# Binding the helices and arginine-rich loop of a PadR family regulator

This site on an Actinomycetes PadR family transcriptional regulator poses a mixed chemical problem. Its helices expose nonpolar side chains among acidic and basic ones, and beside them runs a long, arginine-rich loop. A binder must cover this surface while compensating the polar groups it removes from water.

Target sequence: MSTPLRRTPTLMSVLHVLTQSPEPLWGLAIIKKTGYPSGTIYPLLDRLENADLLTSEWEADNDRPGARRRLYRLSPTGETWAHEQLATQRQPAFRTTSQVATA

Starting 90-residue minibinder: EPPPPGYEKIETDRGKYIFPMEFDEDTGKYEFFFRFESKKGNSYGFSHSAKYSPKEAEAFWEKAKEIFLKAKNREEAKKKFNELVKKFKQ

A model of the two together, with the target as the first chain:
Amino acid sequence: MSTPLRRTPTLMSVLHVLTQSPEPLWGLAIIKKTGYPSGTIYPLLDRLENADLLTSEWEADNDRPGARRRLYRLSPTGETWAHEQLATQRQPAFRTTSQVATA
Amino acid sequence: EPPPPGYEKIETDRGKYIFPMEFDEDTGKYEFFFRFESKKGNSYGFSHSAKYSPKEAEAFWEKAKEIFLKAKNREEAKKKFNELVKKFKQ
Repeated sequence: MSTPLRRTPTLMSVLHVLTQSPEPLWGLAIIKKTGYPSGTIYPLLDRLENADLLTSEWEADNDRPGARRRLYRLSPTGETWAHEQLATQRQPAFRTTSQVATA
Repeated sequence: EPPPPGYEKIETDRGKYIFPMEFDEDTGKYEFFFRFESKKGNSYGFSHSAKYSPKEAEAFWEKAKEIFLKAKNREEAKKKFNELVKKFKQ
């Protein structure tokens, strides 16, 4: 099981930003809010989407200049998962994951 | 008419390509990131930031996508990408 979704500072920052946002976000917005560069953010967004933790859609037609944005949001599964990841982050880094081992 | 898409993801037998194009309203620049990830996990990518009109940005993005899709390796992609950037410099 070679999953690229390790609890890195990058992942936790992206989950924090996505869970705090009342609206879907585009890639550049996530880059600016997290402070991580595009070369780190876009591959992570792709991995999250491939795992069905994130979905994306084109923004609705609008008068804004430039190309339409690809808007990202956590999927229902991704919301639950993200909140679980962030809950363990609130504790010091050396706490075990809070997932029940019997599960 | 809706503005053209600023994101494309393409999977081929060689690997995965990710081509975002974003407009940064704070700086007035288009931000481009072109990335290839091989099936073995090797990857390369190039970025470019410039003040283009929407039409120029779309043209650059489409041409850069073609370069990545046709390039045989990183060195060829890099050379052609740099040439494209130079041609679009004003």

None of these binders has been made or tested, so all structures and binding effects are predictions.

## The target's long loop and Pro43

The first variant is P4Y+R35Y. Binder Pro4, in the N-terminal loop, grazes target Ala67 and Arg68, while Arg35 on the binder's third strand rests against target Pro43. With both substitutions, the target is predicted to find the binder a far tighter partner, and this becomes the current lead. Tyr4 makes a backbone-to-backbone hydrogen bond with target Arg68, and Tyr35 lies against Pro43. Either the backbone pairing or the ring contact could explain the gain.

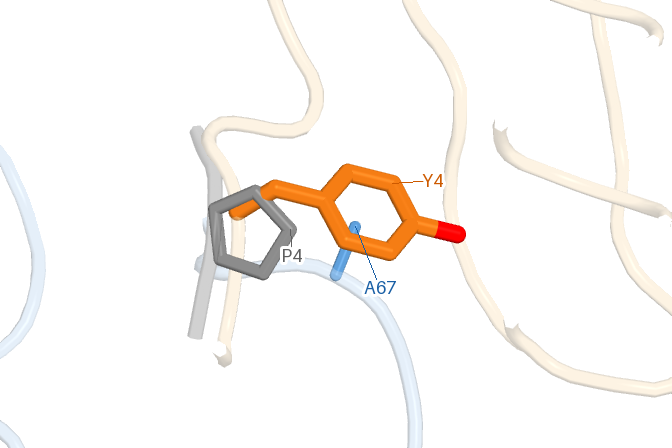
P4Y near target Ala67, with the old side chain gray, the new one orange and target residues blue. Here and below, any dashes link polar atoms that lie close in one sampled model; some don't hold up in repeat predictions, and the text doesn't count them.

E25D+Y35G shortens binder loop residue Glu25, which forms salt bridges with target Arg64 and Arg69, and removes the ring over target Pro43. This binder is predicted to underperform the current lead. Asp25 keeps both bridges, but Gly35 has no steady contact and binder Phe23 leaves target Gly66. The missing ring is a plausible cause, though not isolated here.

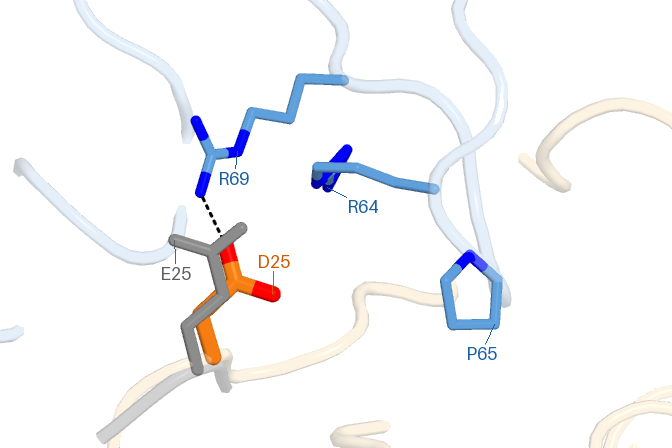
E25D with target Arg64, Pro65 and Arg69.

K9E+E25P replaces Glu25 along with binder Lys9, a first-strand partner of target Asp46. The resulting binder falls far below the current lead in modelled binding. Glu9 puts negative charge beside Asp46, Pro25 exchanges the arginine bridges for contact with target Trp26, and binder Phe23 again leaves Gly66. Disrupted charge pairing at either position may be responsible.

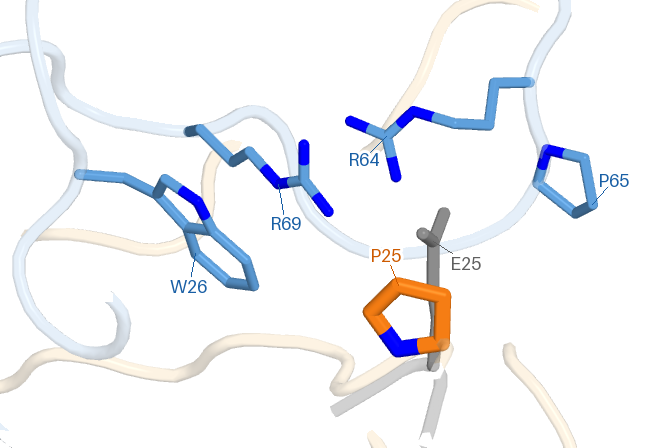
E25P with target Trp26, Arg64, Pro65 and Arg69.

P3K changes a binder loop proline that only brushes target Arg68. Its predicted binding is stronger than that of the current lead, so it is carried forward with P4Y+R35Y. Lys3 lies along Arg68 and hydrogen-bonds to target Asn62 and the backbone of Arg64 and Gly66. These bonds apparently outweigh Arg64's nearby positive charge and a lost contact between binder Glu22 and target Gly27.

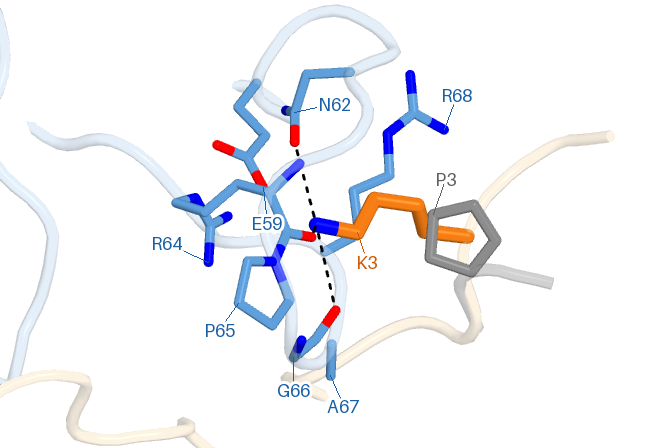
P3K with target loop residues including Asn62, Arg64, Gly66 and Arg68.

F23L+Y30F alters binder Phe23, on the second strand against target Pro65 and Gly66, and binder Tyr30, on the third against Gly66. The target is expected to find this an essentially unchanged partner, and neither substitution is kept. Both new residues preserve those contacts, suggesting that the Phe23 ring and Tyr30 hydroxyl are dispensable.

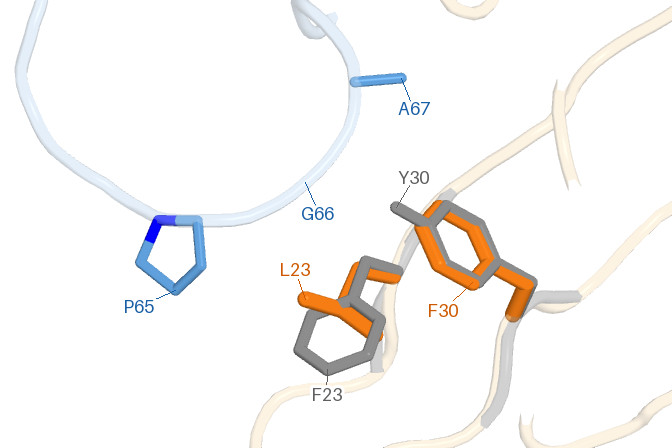
F23L+Y30F with target Pro65, Gly66 and Ala67.

P2K replaces a binder loop proline in glancing contact with target Asp61. The variant roughly matches the current lead in predicted binding and is set aside. Lys2 sits near the like charge of target Arg68 and seems to find no useful partner.

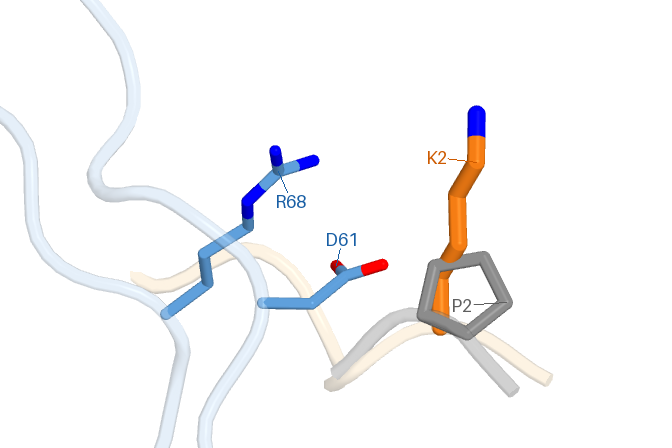
P2K with target Asp61 and Arg68.

Y35T changes only the binder tyrosine covering target Pro43. This gives a binder that greatly underperforms the current lead in computed binding. Thr35 makes no steady contact, and binder Phe33 shifts from target Gly39 to Ile31. Threonine, like glycine, is probably too short to reach Pro43.

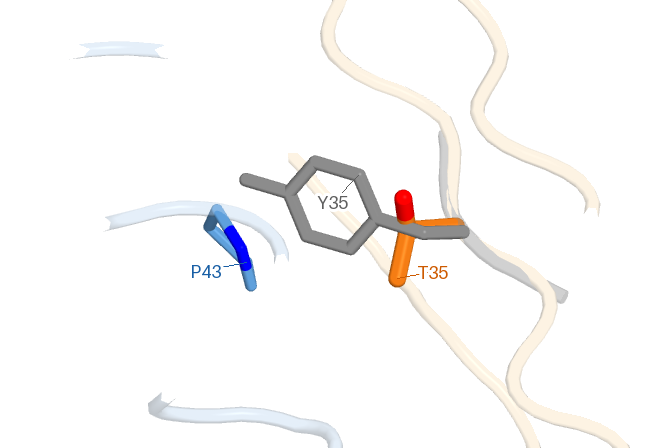
Y35T with target Pro43.

## Target Trp58, Arg70 and the intervening loop

In Y7D+E25Q, the binder residues replaced are first-strand Tyr7, lying against target Trp58 and Arg70, and Glu25, which now touches target Arg64 and forms a salt bridge with Arg69. Predicted binding is far weaker than the current lead's. Asp7 retains only Trp58, while Gln25 still touches Arg64 but offers Arg69 a neutral hydrogen bond. Lost aromatic surface and lost charge could both contribute.

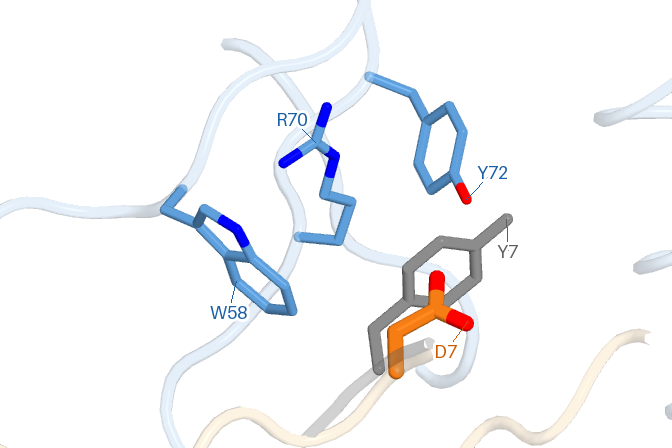
Y7D with target Trp58, Arg70 and Tyr72.

F23M revisits the binder ring against target Pro65 and Gly66. With methionine there, the target is predicted to hold the binder about as tightly, and Phe23 stays. Met23 touches the same residues, as leucine does, so nonpolar coverage seems to matter more than exact shape.

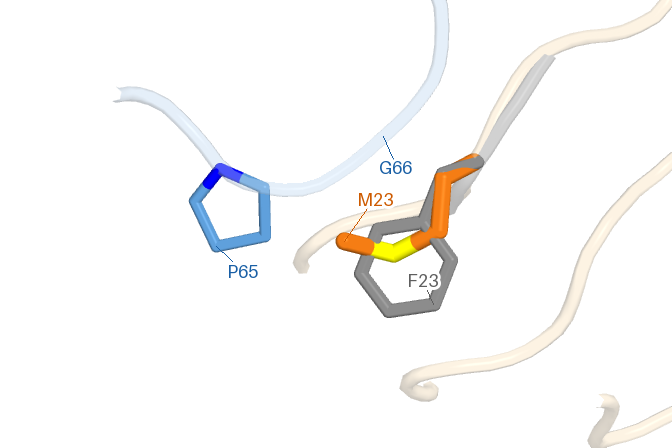
F23M with target Pro65 and Gly66.

K3P+K9R replaces the binder lysines that engage the target's loop and Asp46, respectively. This binder is computed to trail the current lead by a wide margin. Arg9 keeps the salt bridge and adds a hydrogen bond to target Asn50, but Pro3 merely skims target Arg68. Binder Tyr4 and Gly6 lose their backbone bonds to Arg68, and binder Pro5 leaves target Trp58. A loosened N-terminus is the likely cause, although Pro3 coexists with the Tyr4 bond in the first variant, so Arg9 may share responsibility.

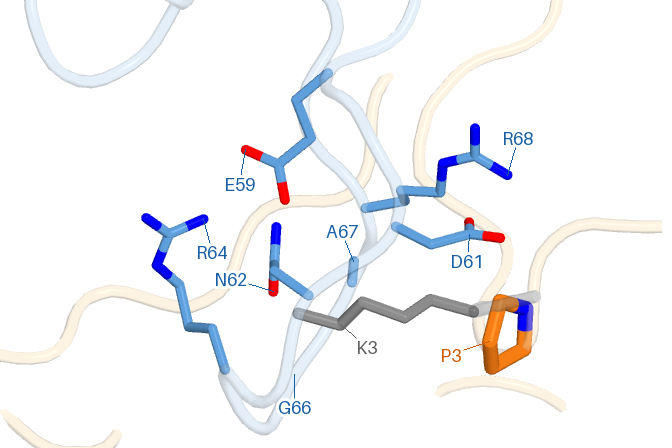
K3P with target loop residues including Asn62, Arg64, Gly66 and Arg68.

Y30R exchanges the binder ring against target Gly66 for a flexible cation. The result is a binder that underperforms the current lead in predicted binding. Arg30 only grazes target Gly66 and Ala67, and binder Lys3 loses its bond to target Asn62. Since phenylalanine is tolerated, a flat ring probably suits the exposed glycine backbone.

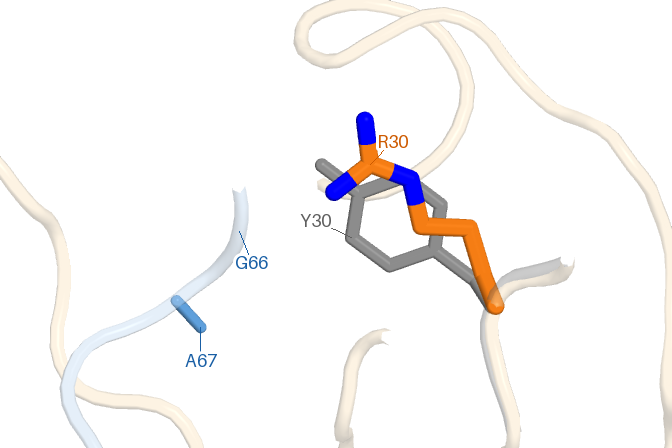
Y30R with target Gly66 and Ala67.

## The target's helical face

P20A+E22K alters the binder's second strand, where Pro20 rests on target Tyr42. Binder Glu22 touches target Leu28 and hydrogen-bonds to Tyr42 and the backbone of Gly27 and Leu28. Modelled binding is far weaker than that of the current lead. Both new residues still reach Tyr42, but the backbone bonds vanish and binder Tyr30 leaves target Gly66. A carboxylate likely suits the free amides at the start of this helix as lysine cannot, though Ala20's share is unresolved.

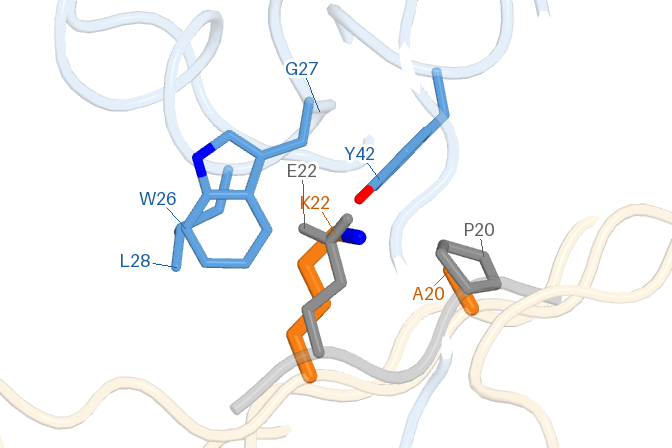
P20A+E22K with target Trp26, Gly27, Leu28 and Tyr42.

K16L replaces a second-strand binder lysine that forms a salt bridge with target Asp46. The target is expected to find this a comparable partner, and the current lead stands. Leu16 scarcely reaches Asp46, but binder Lys9 gains a hydrogen bond to target Asn50 and binder Ile18 meets target Tyr42. These additions, with the remaining Lys9 bridge, may compensate.

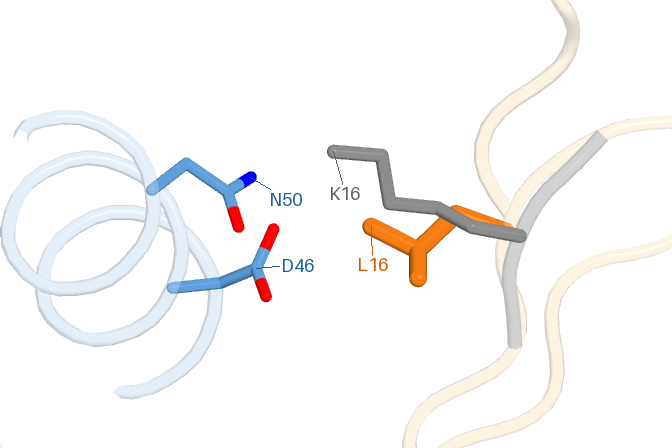
K16L with target Asp46 and Asn50.

D24L+F33H changes binder Asp24, a second-strand residue touching target Leu28 and pairing with Lys32, and binder Phe33, which covers target Ser38, Gly39 and Tyr42 from the third strand. This binder is predicted to fall far short of the current lead. It cannot be placed reliably on the target, so no new contacts explain the result. Losing a salt bridge or making a nonpolar contact more polar could each be costly.

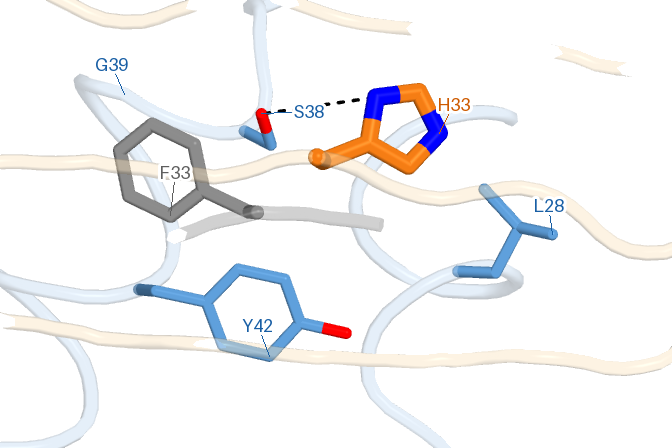
F33H with target Leu28, Ser38, Gly39 and Tyr42.

## The binder's N-terminus along target Arg68

K3H replaces the binder lysine bonded to target Asn62 and the backbone of Arg64 and Gly66. It yields a binder that underperforms the current lead in computed binding. His3 makes no lasting contact, presumably because it lacks lysine's reach and ammonium group.

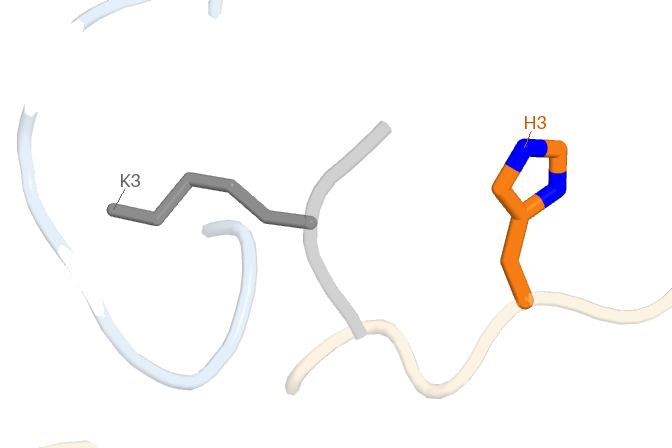
K3H, with the old binder laid onto the new pose.

Y4V changes the binder residue whose backbone pairs with that of target Arg68. Predicted binding is on par with the current lead's, and Tyr4 is retained. Val4 keeps the bond, and binder Lys9 gains one to target Asn50. Position 4 therefore seems to act through its main chain.

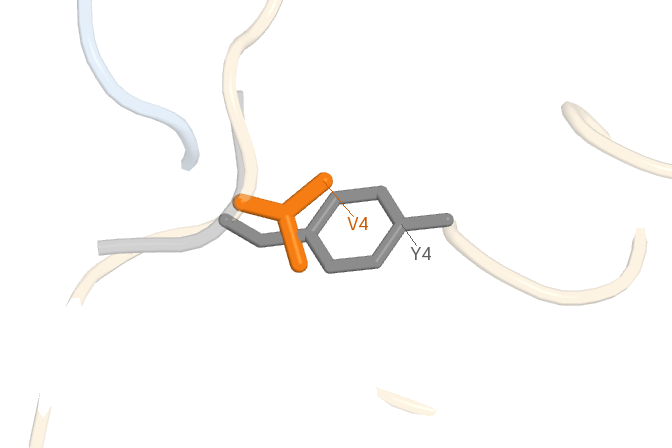
Y4V in close-up.

K3D+M21P reverses the charge of binder Lys3, bonded to the target's loop, and replaces binder Met21, a second-strand residue brushing target Ala67. The target is predicted to find this a far looser partner. Neither new residue holds a steady contact, and binder Tyr4 loses its bond to target Arg68. Aspartate cannot donate lysine's hydrogen bonds and proline may distort the strand, but their effects are not separated.

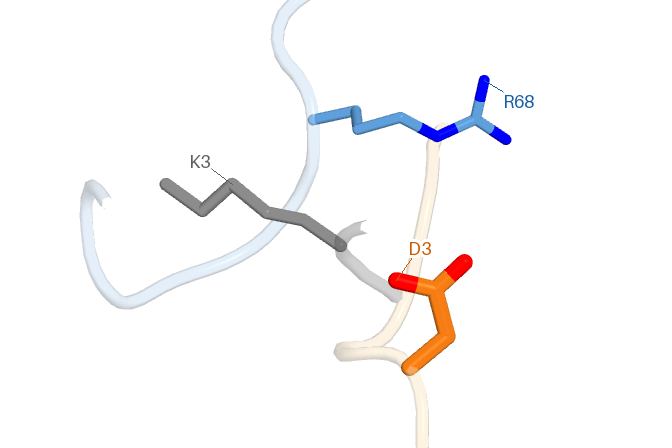
K3D near target Arg68, with the old binder laid onto the new pose.

## The whole interface

The best design overall carries P3K+P4Y+R35Y and is predicted to bind far better than the starting binder, with a confidently modelled interface.

Final sequence: EPKYPGYEKIETDRGKYIFPMEFDEDTGKYEFFFYFESKKGNSYGFSHSAKYSPKEAEAFWEKAKEIFLKAKNREEAKKKFNELVKKFKQ

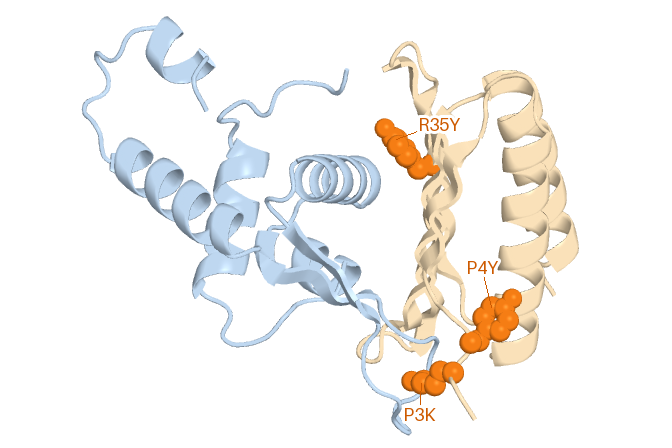
The final complex, with the target pale blue, the binder pale orange and the side chains of P3K+P4Y+R35Y as orange spheres.

The predictions most directly favor lysine at binder position 3 to hydrogen-bond with the target's loop, tyrosine at 35 to cover target Pro43, and an aromatic ring at 30 against target Gly66. Binder positions 4 and 6 pair with the backbone of target Arg68, and either tyrosine or valine serves at 4. Binder position 23 accepts several sizeable nonpolar residues, while 2 and 16 tolerate the substitutions tried.

Combined substitutions give less certain support for keeping binder Tyr7 against target Trp58 and Arg70, and binder Pro20 and Phe33 against target Tyr42. They also favor acidic binder residues at 22 for the target's Gly27 and Leu28 backbone, at 24 for its Lys32 and at 25 for its Arg69, with lysine at 9 for its Asp46. The predictions argue against small residues at binder position 35, arginine at 30 and histidine at 3, and more tentatively against charge reversals and new prolines at the interface.